# A helical minibinder against the UPF0102 protein TBC1_11206

The starting design was a 64-residue minibinder that laid two helices against the UPF0102 protein TBC1_11206 from Bacteroidota, whose sequence here may be a single domain. Every structure and outcome we will discuss was predicted by computer, not measured.

Target sequence: MAEHNDLGRAGEEIAAKHLRDHGYTIRDTNWRFGKDEIDIIAETDNCLVVVEVKTRTSNYFGEPEVFVNSAKQRFLVRATQAYIEKNNIEKEARFDIISVILNNTTKRVHHIEDAFYPVL

Starting design: MKELLERRAAAVAEYSATKKAGYKMIGEAKSAGDLKKVKKEFRRTLFPMQIEYFAIEKEIEALQ

This is the structural model for those sequences.
């Protein structure tokens, strides 16, 4: 429903702000490839940084364990390769996860750098 | 085409073995600084292998 779209959009905006605040340049958001998309494509001096954003309203039952399944990893590596070729990127790719917990009382951002090395 | 398929299989095997070794080193890291260094070196090792894989994939696609 509209509330879930609004939550995801809010989470991505929070993630993008976090990245800018920490010295990243945002290249693209919601970059589509085939049936899916890369949430945020950012960069540092040395890396192209591909970010998967996970947004939740619950503060959980313990630690948030954030994984990207094999199918999503295969998508992300292929989409990233296409982006590199299309944009003539000469930087290596790094795959990050940003986890956002957002509700009426909490805004928590957890940025995991080098979160995974994709399945080919 | 047979040769390209064999090269792709070899590239995947080398990549997979390198990932396994890298994850072992990550699990053995003793400090946050060591972990950061290990992850950076691991990424730098894997990225050329990733590029090689996609170059082979492109060659295979061109023959189909």
């Amino acid at each position: 429903m509209a509330e879930h779209n609004d939550l995801g959009r809010a989470g991505e905006e929070i993630a993008a702000k976090h990245l800018r605040d920490h010295g990243y340049t945002i290249r693209d958001t919601n970059w589509r490839f085939g049936k899916d998309e890369i949430d945020i494509i950012a960069e540092t001096d040395n890396c192209l940084v591909v970010v998967e954003v996970k947004t939740r309203t619950s503060n959980y039952f313990g630690e948030p364990e954030v994984f990207v399944n094999s199918a999503k990893q295969r998508f992300l590596v292929r989409a990233t390769q296409a982006y590199i070729e299309k944009n003539n990127i000469e930087k290596e790719a790094r795959f990050d996860i940003i986890s956002v917990i957002l509700n009426n009382t909490t805004k928590r951002v957890h940025h995991i750098e080098d979160a995974f090395y994709p399945v080919l | 085409m047979k040769e390209l398929l064999e090269r792709r299989a070899a590239a995947v095997a080398e990549y997979s073995a390198t990932k396994k070794a890298g994850y072992k080193m990550i699990g053995e890291a003793k400090s946050a600084g060591d972990l950061k260094k290990v992850k950076k070196e691991f990424r730098r090792t894997l990225f050329p292998m990733q590029i090689e894989y996609f170059a082979i994939e492109k060659e295979i696609e061109a023959l189909q």

From the binder's first helix, Tyr15, Lys19 and Tyr23 hydrogen-bonded to the backbone of the target's C-terminal tail, at Tyr117 and Pro118. From the second, Phe42 and Leu46 leaned on Tyr117, Lys39 held the backbone of Glu113 and Asp114, and Arg43 formed salt bridges with Glu92 and Asp114. Farther along, the binder's Phe47, Gln50, Tyr53 and Phe54 met the target helix running through Val77 and Glu85.

Each variant was made from the best design so far, the baseline, and compared with it. The changes all lay in the binder.

## K58R

Consider K58R, which improved predicted binding. Near the end of the second helix, Lys58 had only grazed the target's Glu85, whereas arginine rested against it and formed a salt bridge. Its longer reach may have helped in this setting. This variant became the baseline.

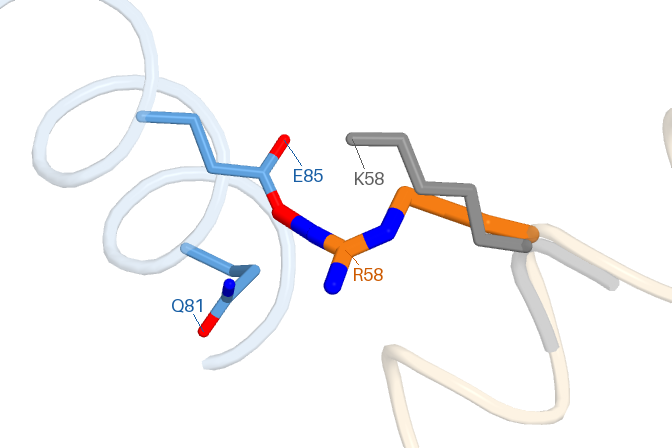
K58R near the target's Gln81 and Glu85, with the old side chain gray, the new one orange and target residues blue. These views use one predicted model apiece and draw its polar contacts as dashes; the text counts only contacts that most of the models share.

## F54Y

With F54Y, modelled engagement of the target waned sharply. Tyrosine covered the target's Val77, Arg78 and Gln81 just as phenylalanine had, but the binder's distant Tyr23 lost its hydrogen bond to the tail. The added hydroxyl may have nudged the whole binder, though the local contacts did not explain the loss. Phe54 stayed.

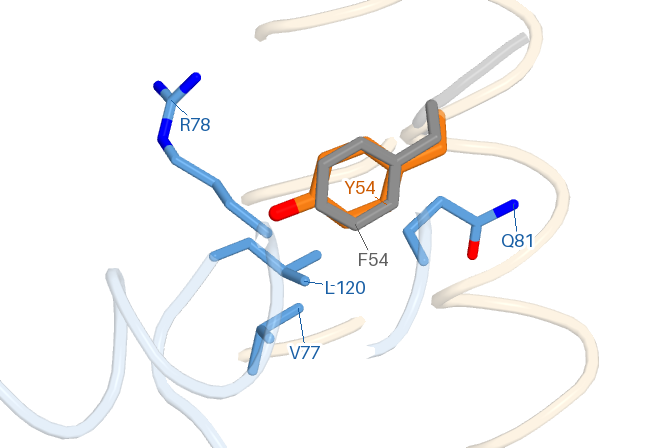
F54Y with the target's Val77, Arg78, Gln81 and Leu120.

## L46W/F47E

When L46W/F47E was made, predicted recognition deteriorated badly, and the model could not place the binder reliably. In the second helix, Leu46 had lain against the target's Tyr117, and Phe47 against Ile84, Glu92 and Ala93. Tryptophan may have been too bulky, or glutamate repelled by Glu92, but we could not separate the two. Both were dropped.

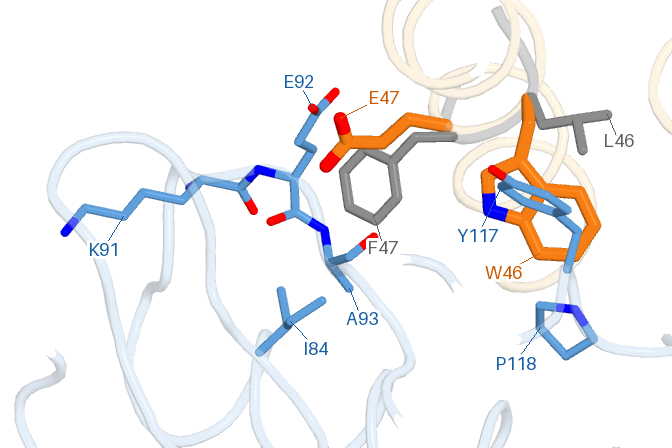
L46W/F47E laid onto the baseline pose, with the target's Ile84, Glu92, Ala93 and Tyr117.

## Y53R

Y53R left a much weaker predicted binder, with no dependable pose. Tyr53 had hydrogen-bonded to the target's Arg78 and rested on Leu120. Arginine removed the ring and presumably brought positive charge toward a residue that was already positive. We kept the tyrosine.

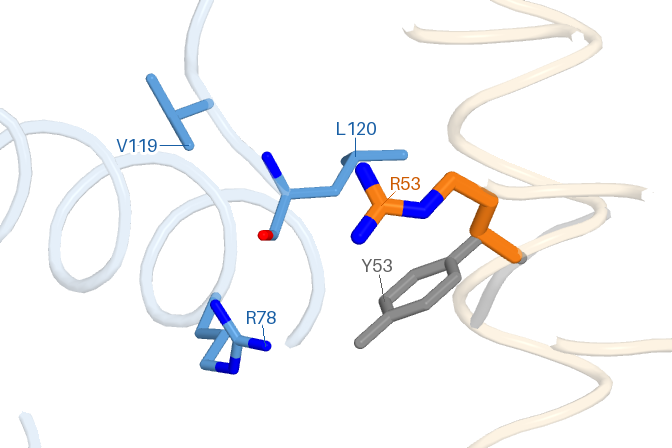
Y53R laid onto the baseline pose, with the target's Arg78, Val119 and Leu120.

## L46A/I51N

Now take L46A/I51N, which greatly worsened computed binding and left the pose uncertain. Alanine was probably too short to replace Leu46 against the target's Tyr117. Ile51 had only brushed Gln81, but asparagine is a poor helix former, so either change could have contributed. Neither went forward.

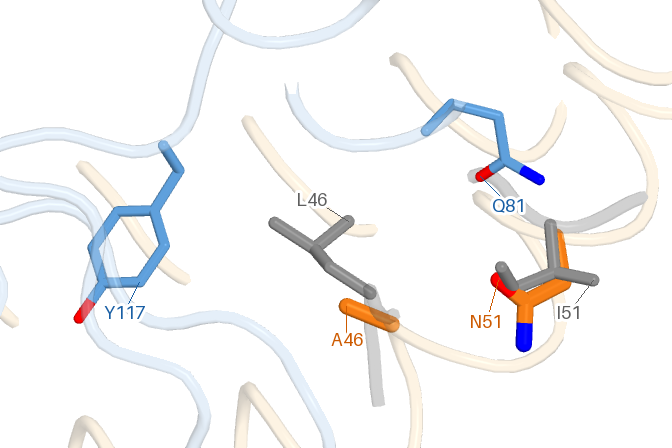
L46A/I51N laid onto the baseline pose, with the target's Gln81 and Tyr117.

## Y23I

Predicted engagement fell steeply with Y23I. In the first helix, Tyr23 had both pressed against the target's Tyr117 and hydrogen-bonded to its backbone. Isoleucine, shorter and without a hydroxyl, made no lasting contact, and the binder's Gln50 also came away from Val77. The position seemed to need tyrosine's reach and polar tip, so Tyr23 remained.

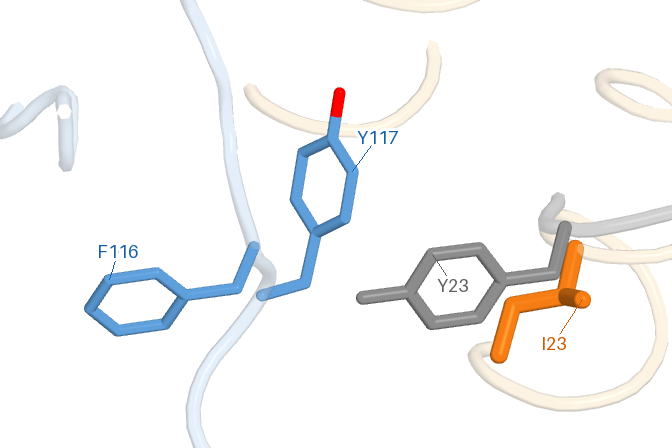
Y23I beside the target's Phe116 and Tyr117.

## R44V

Once R44V was introduced, modelled recognition deteriorated. Both arginine and valine merely skirted the target's Glu92, so the contacts offered no explanation. Perhaps the positive charge helped at a distance, or the branched valine suited the second helix less well. Arg44 was retained.

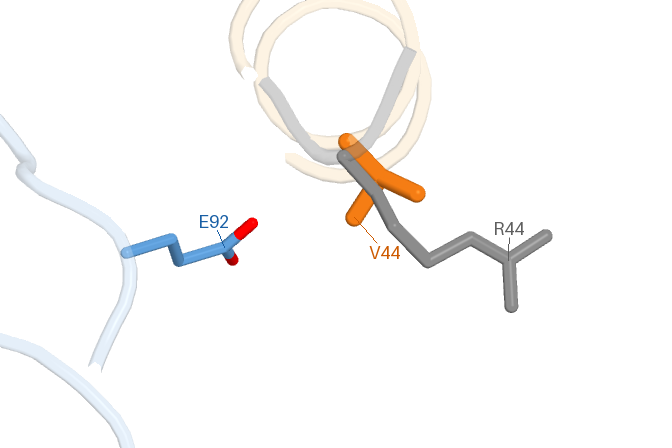
R44V near the target's Glu92.

## Y15L

Y15L made the binder far weaker in the prediction. Tyr15 had hydrogen-bonded to the backbone of the target's Pro118 and lain against Leu120, while leucine scarcely reached Val119. The binder's Lys19, Lys39 and Arg43 found new packing on the tail, but both lysines lost backbone hydrogen bonds and Arg43 stopped packing on Glu92. Tyr15 apparently helped hold the tail in position, and it stayed.

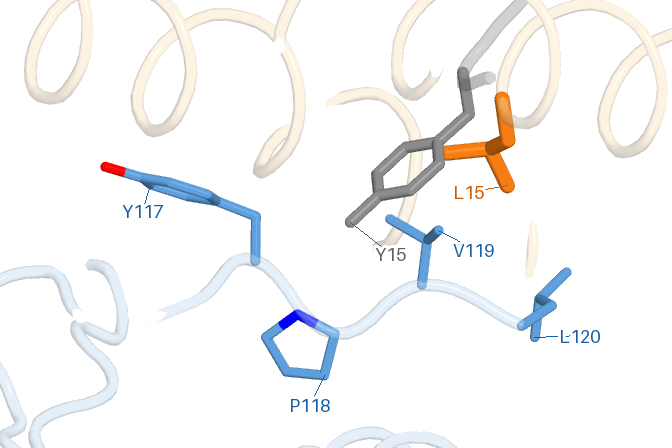
Y15L with the target's Tyr117, Pro118, Val119 and Leu120.

## K19L/F42M

Next consider K19L/F42M, which strengthened predicted binding. In the first helix, Leu19 gave up lysine's hydrogen bond to the target's backbone but packed on Val119 as well as Tyr117. In the second, Met42 took over phenylalanine's contact with Tyr117. The binder's Lys39 also settled against Tyr117, and Phe47 against Lys91.

A snugger nonpolar fit around the tail plausibly outweighed the lost bond, though neither change could be credited alone. Both joined K58R in the baseline.

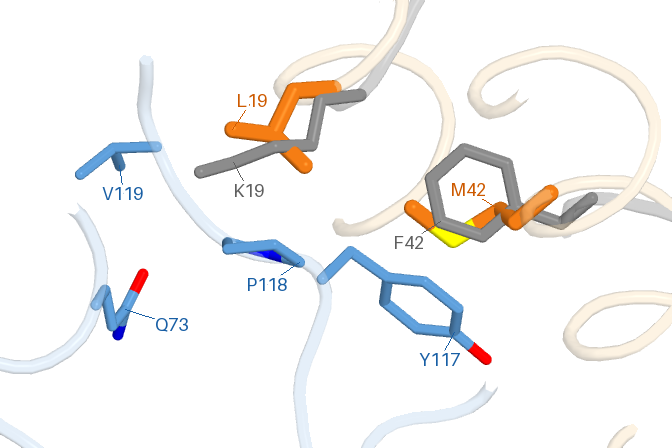
K19L/F42M with the target's Tyr117, Pro118 and Val119.

## R43K/I51L

Engagement by the R43K/I51L variant was predicted to drop heavily. Arg43 had bridged the target's Glu92 and Asp114 while lying against Arg94. Lysine kept the Asp114 salt bridge and packed there and on Tyr117, leaving Glu92 and Arg94 behind. The binder's Lys39 lost a hydrogen bond to Tyr117, and Phe47 slipped off Ala93. Leu51, like isoleucine, hardly met Gln81, so suspicion fell on position 43. The pair was discarded.

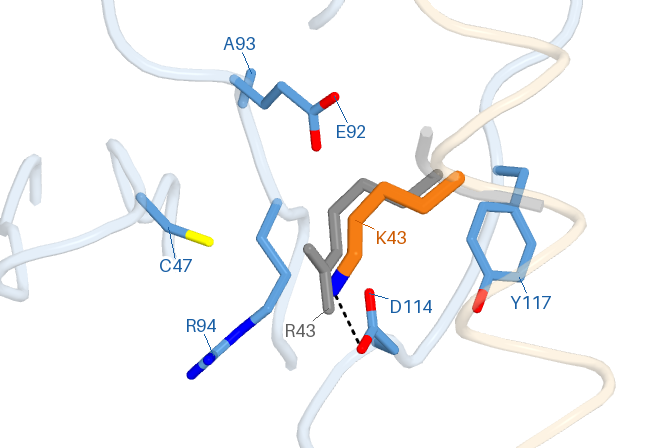
R43K with the target's Glu92, Arg94, Asp114 and Tyr117.

## R43K

When R43K was made alone, computed recognition again deteriorated severely, so this change was sufficient for a large loss. Lysine touched the target's Arg94 and paired with Asp114 but missed Glu92, and the binder's Lys39 stopped packing on Asp114. Arginine's broad guanidinium group could apparently span acids that a single amine could not. Arg43 stayed.

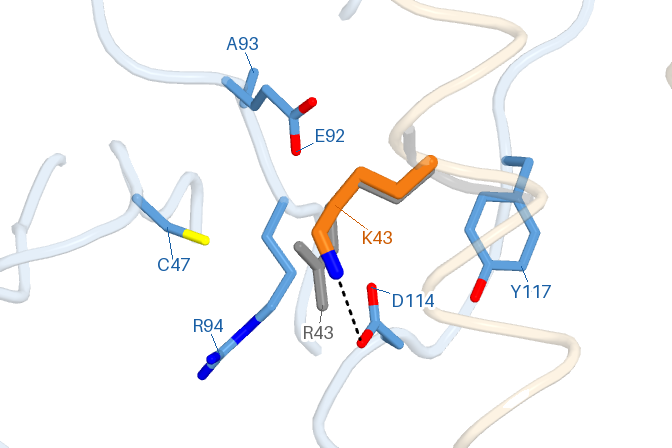
R43K on its own, with the target's Glu92, Arg94 and Asp114.

## F54Y with Leu19 and Met42

On this baseline, F54Y left a weaker predicted binder, though the loss was less severe than before. Tyrosine kept the target's Arg78 and Gln81 but lost Val77, and the binder's Tyr53 lost its hydrogen bond to Arg78. The details differed, yet both attempts suggested that a hydroxyl fitted poorly here. Phenylalanine was kept.

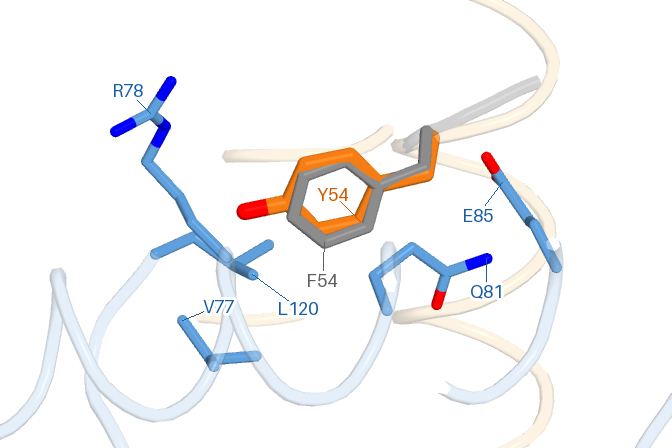
F54Y with the target's Val77, Arg78, Gln81 and Glu85.

## Q50Y

Then came Q50Y, which worsened modelled binding greatly. Glutamine had rested on the target's Val77, and tyrosine added Leu120, while the binder's Arg43 picked up Cys47. However, Leu19 lost Val119, and Lys39 no longer packed on Tyr117. The large ring may have wedged the tail away, so Gln50 remained.

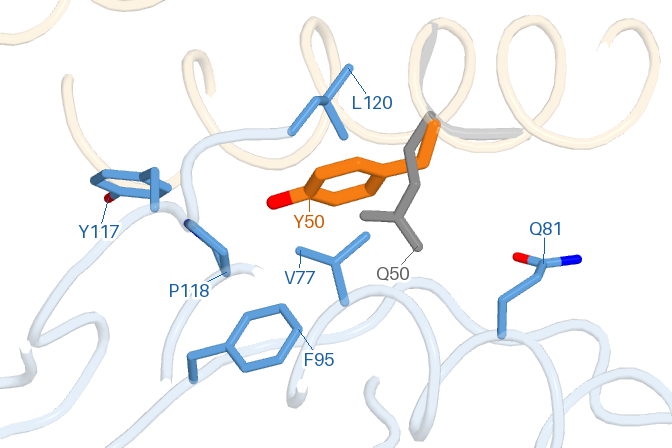
Q50Y with the target's Val77, Tyr117, Pro118 and Leu120.

## G27E

Predicted engagement persisted essentially unchanged with G27E. Neither glycine nor glutamate at this first-helix position kept up any contact with the target, which probably explained why a new charge mattered so little. The baseline stood.

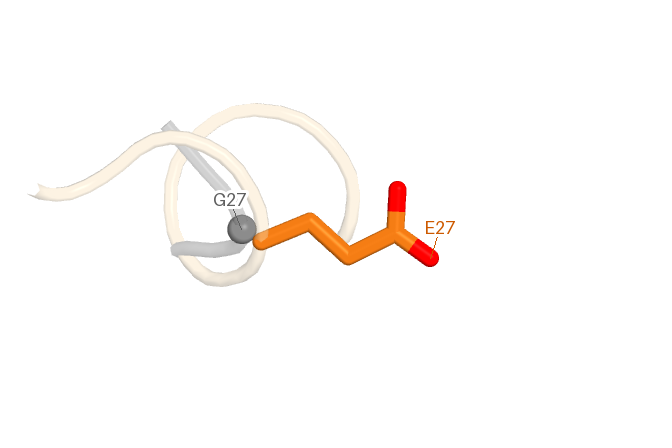
G27E, with no target residue close enough to be drawn.

## I51K

After I51K, recognition was expected to continue much as before. Lysine, like isoleucine, only brushed the target's Gln81. The binder's Glu57 gained a salt bridge with Arg78 and Phe54 reached Leu120, while Tyr53 and Lys39 lost hydrogen bonds to Arg78 and Tyr117, respectively. These shifts may have balanced out, and the change was not adopted.

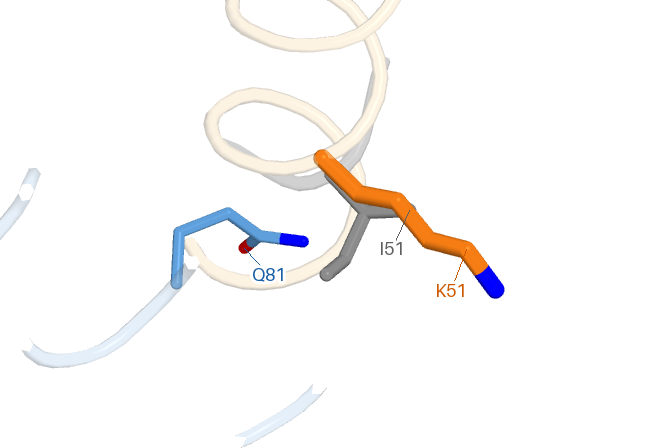
I51K beside the target's Gln81.

## F47R

F47R left a binder about equally good in the model. Arginine gave up phenylalanine's packing on the target's Ile84, Lys91, Glu92 and Ala93, and hydrogen-bonded to Gln81 instead. Elsewhere, the binder's Glu57 paired with Arg78 and Tyr15 reached Val119, while Lys39 lost its hydrogen bond to Tyr117. The new contacts seemingly compensated, showing that the ring was replaceable. With nothing gained overall, Phe47 stayed.

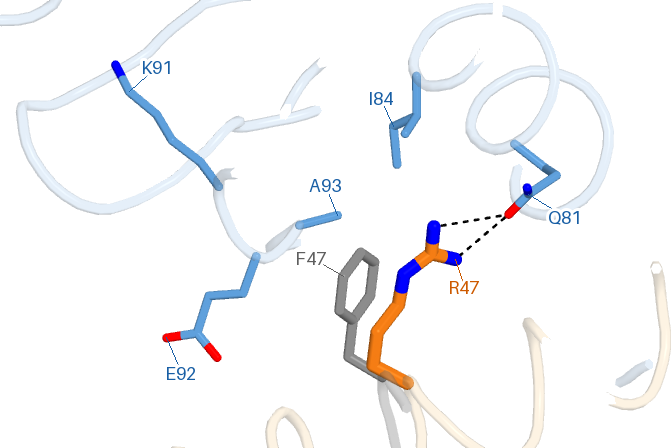
F47R with the target's Gln81, Ile84, Lys91, Glu92 and Ala93.

## R58K

Consider the reversal, R58K, which left predicted binding about where it was. This time lysine formed the salt bridge with the target's Glu85 just as arginine did. The earlier gain may therefore have come from making that bridge, with arginine's advantage depending on the rest of the design. Arg58 was retained.

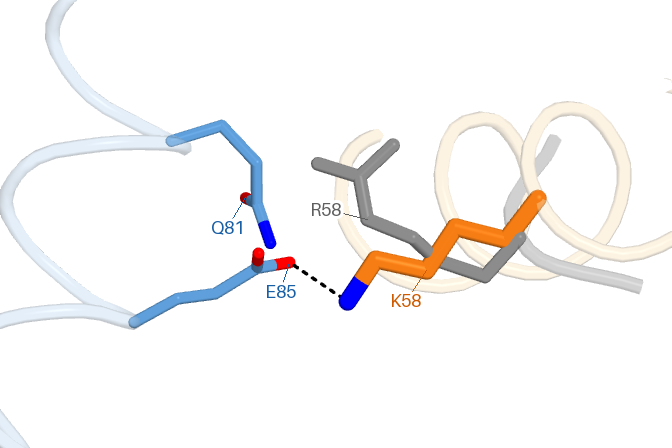
R58K near the target's Gln81 and Glu85.

## R43H

Modelled engagement waned dramatically with R43H. Histidine packed on the target's Arg94 and Tyr117 and hydrogen-bonded to Asp114, but arginine's salt bridges disappeared, and the binder's Phe47 lost Lys91. Short and mostly uncharged, histidine missed Glu92 as lysine had, which pointed to that link as the important one. It was set aside.

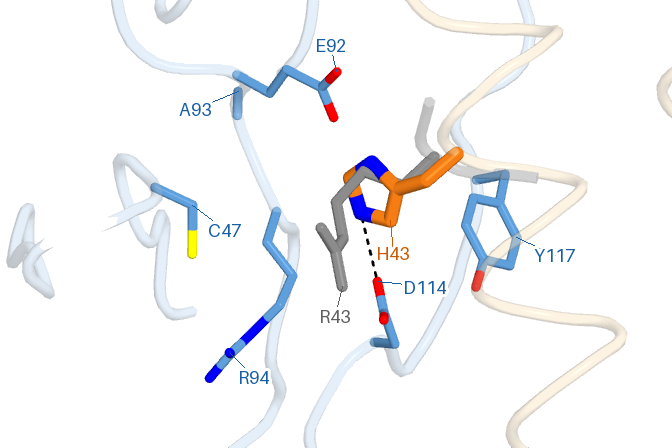
R43H with the target's Glu92, Arg94, Asp114 and Tyr117.

## The resulting design and what this target favored

The best design overall carried K19L/F42M/K58R. Its predicted binding was far better than that of the start, and its interface was modelled with confidence.

Final design: MKELLERRAAAVAEYSATLKAGYKMIGEAKSAGDLKKVKKEMRRTLFPMQIEYFAIEREIEALQ

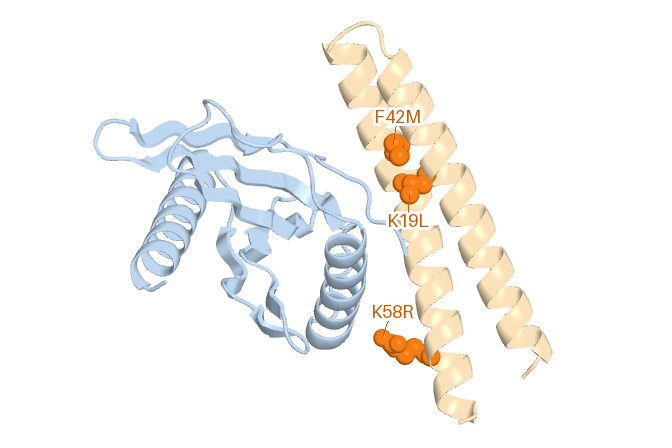
The whole final complex, with the target pale blue, the binder pale orange and the side chains that differ from the start as orange spheres.

So what did this target want? At its tail, the predictions favored binder tyrosines at 15 and 23, able both to pack and to hydrogen-bond to the backbone. They also favored moderately sized nonpolar side chains around the target's Tyr117: Leu19 and Met42, tested only together, and Leu46, replaced only alongside other changes.

At the target's acids, they favored arginine specifically at binder position 43, spanning Glu92 and Asp114, and a positive side chain at 58 that could reach Glu85. Along the target helix, they favored the binder's Gln50, Tyr53 and Phe54. Position 47 accepted phenylalanine or arginine, and positions 27 and 51 each tolerated a charge.

The predictions argued against shortening the tail-binding tyrosines, trading Arg43 for lysine or histidine, or putting valine at 44, a bulky ring at 50, arginine at 53 or a hydroxyl on Phe54. An added contact was a poor bargain in the model when it came with a looser hold on the target's tail.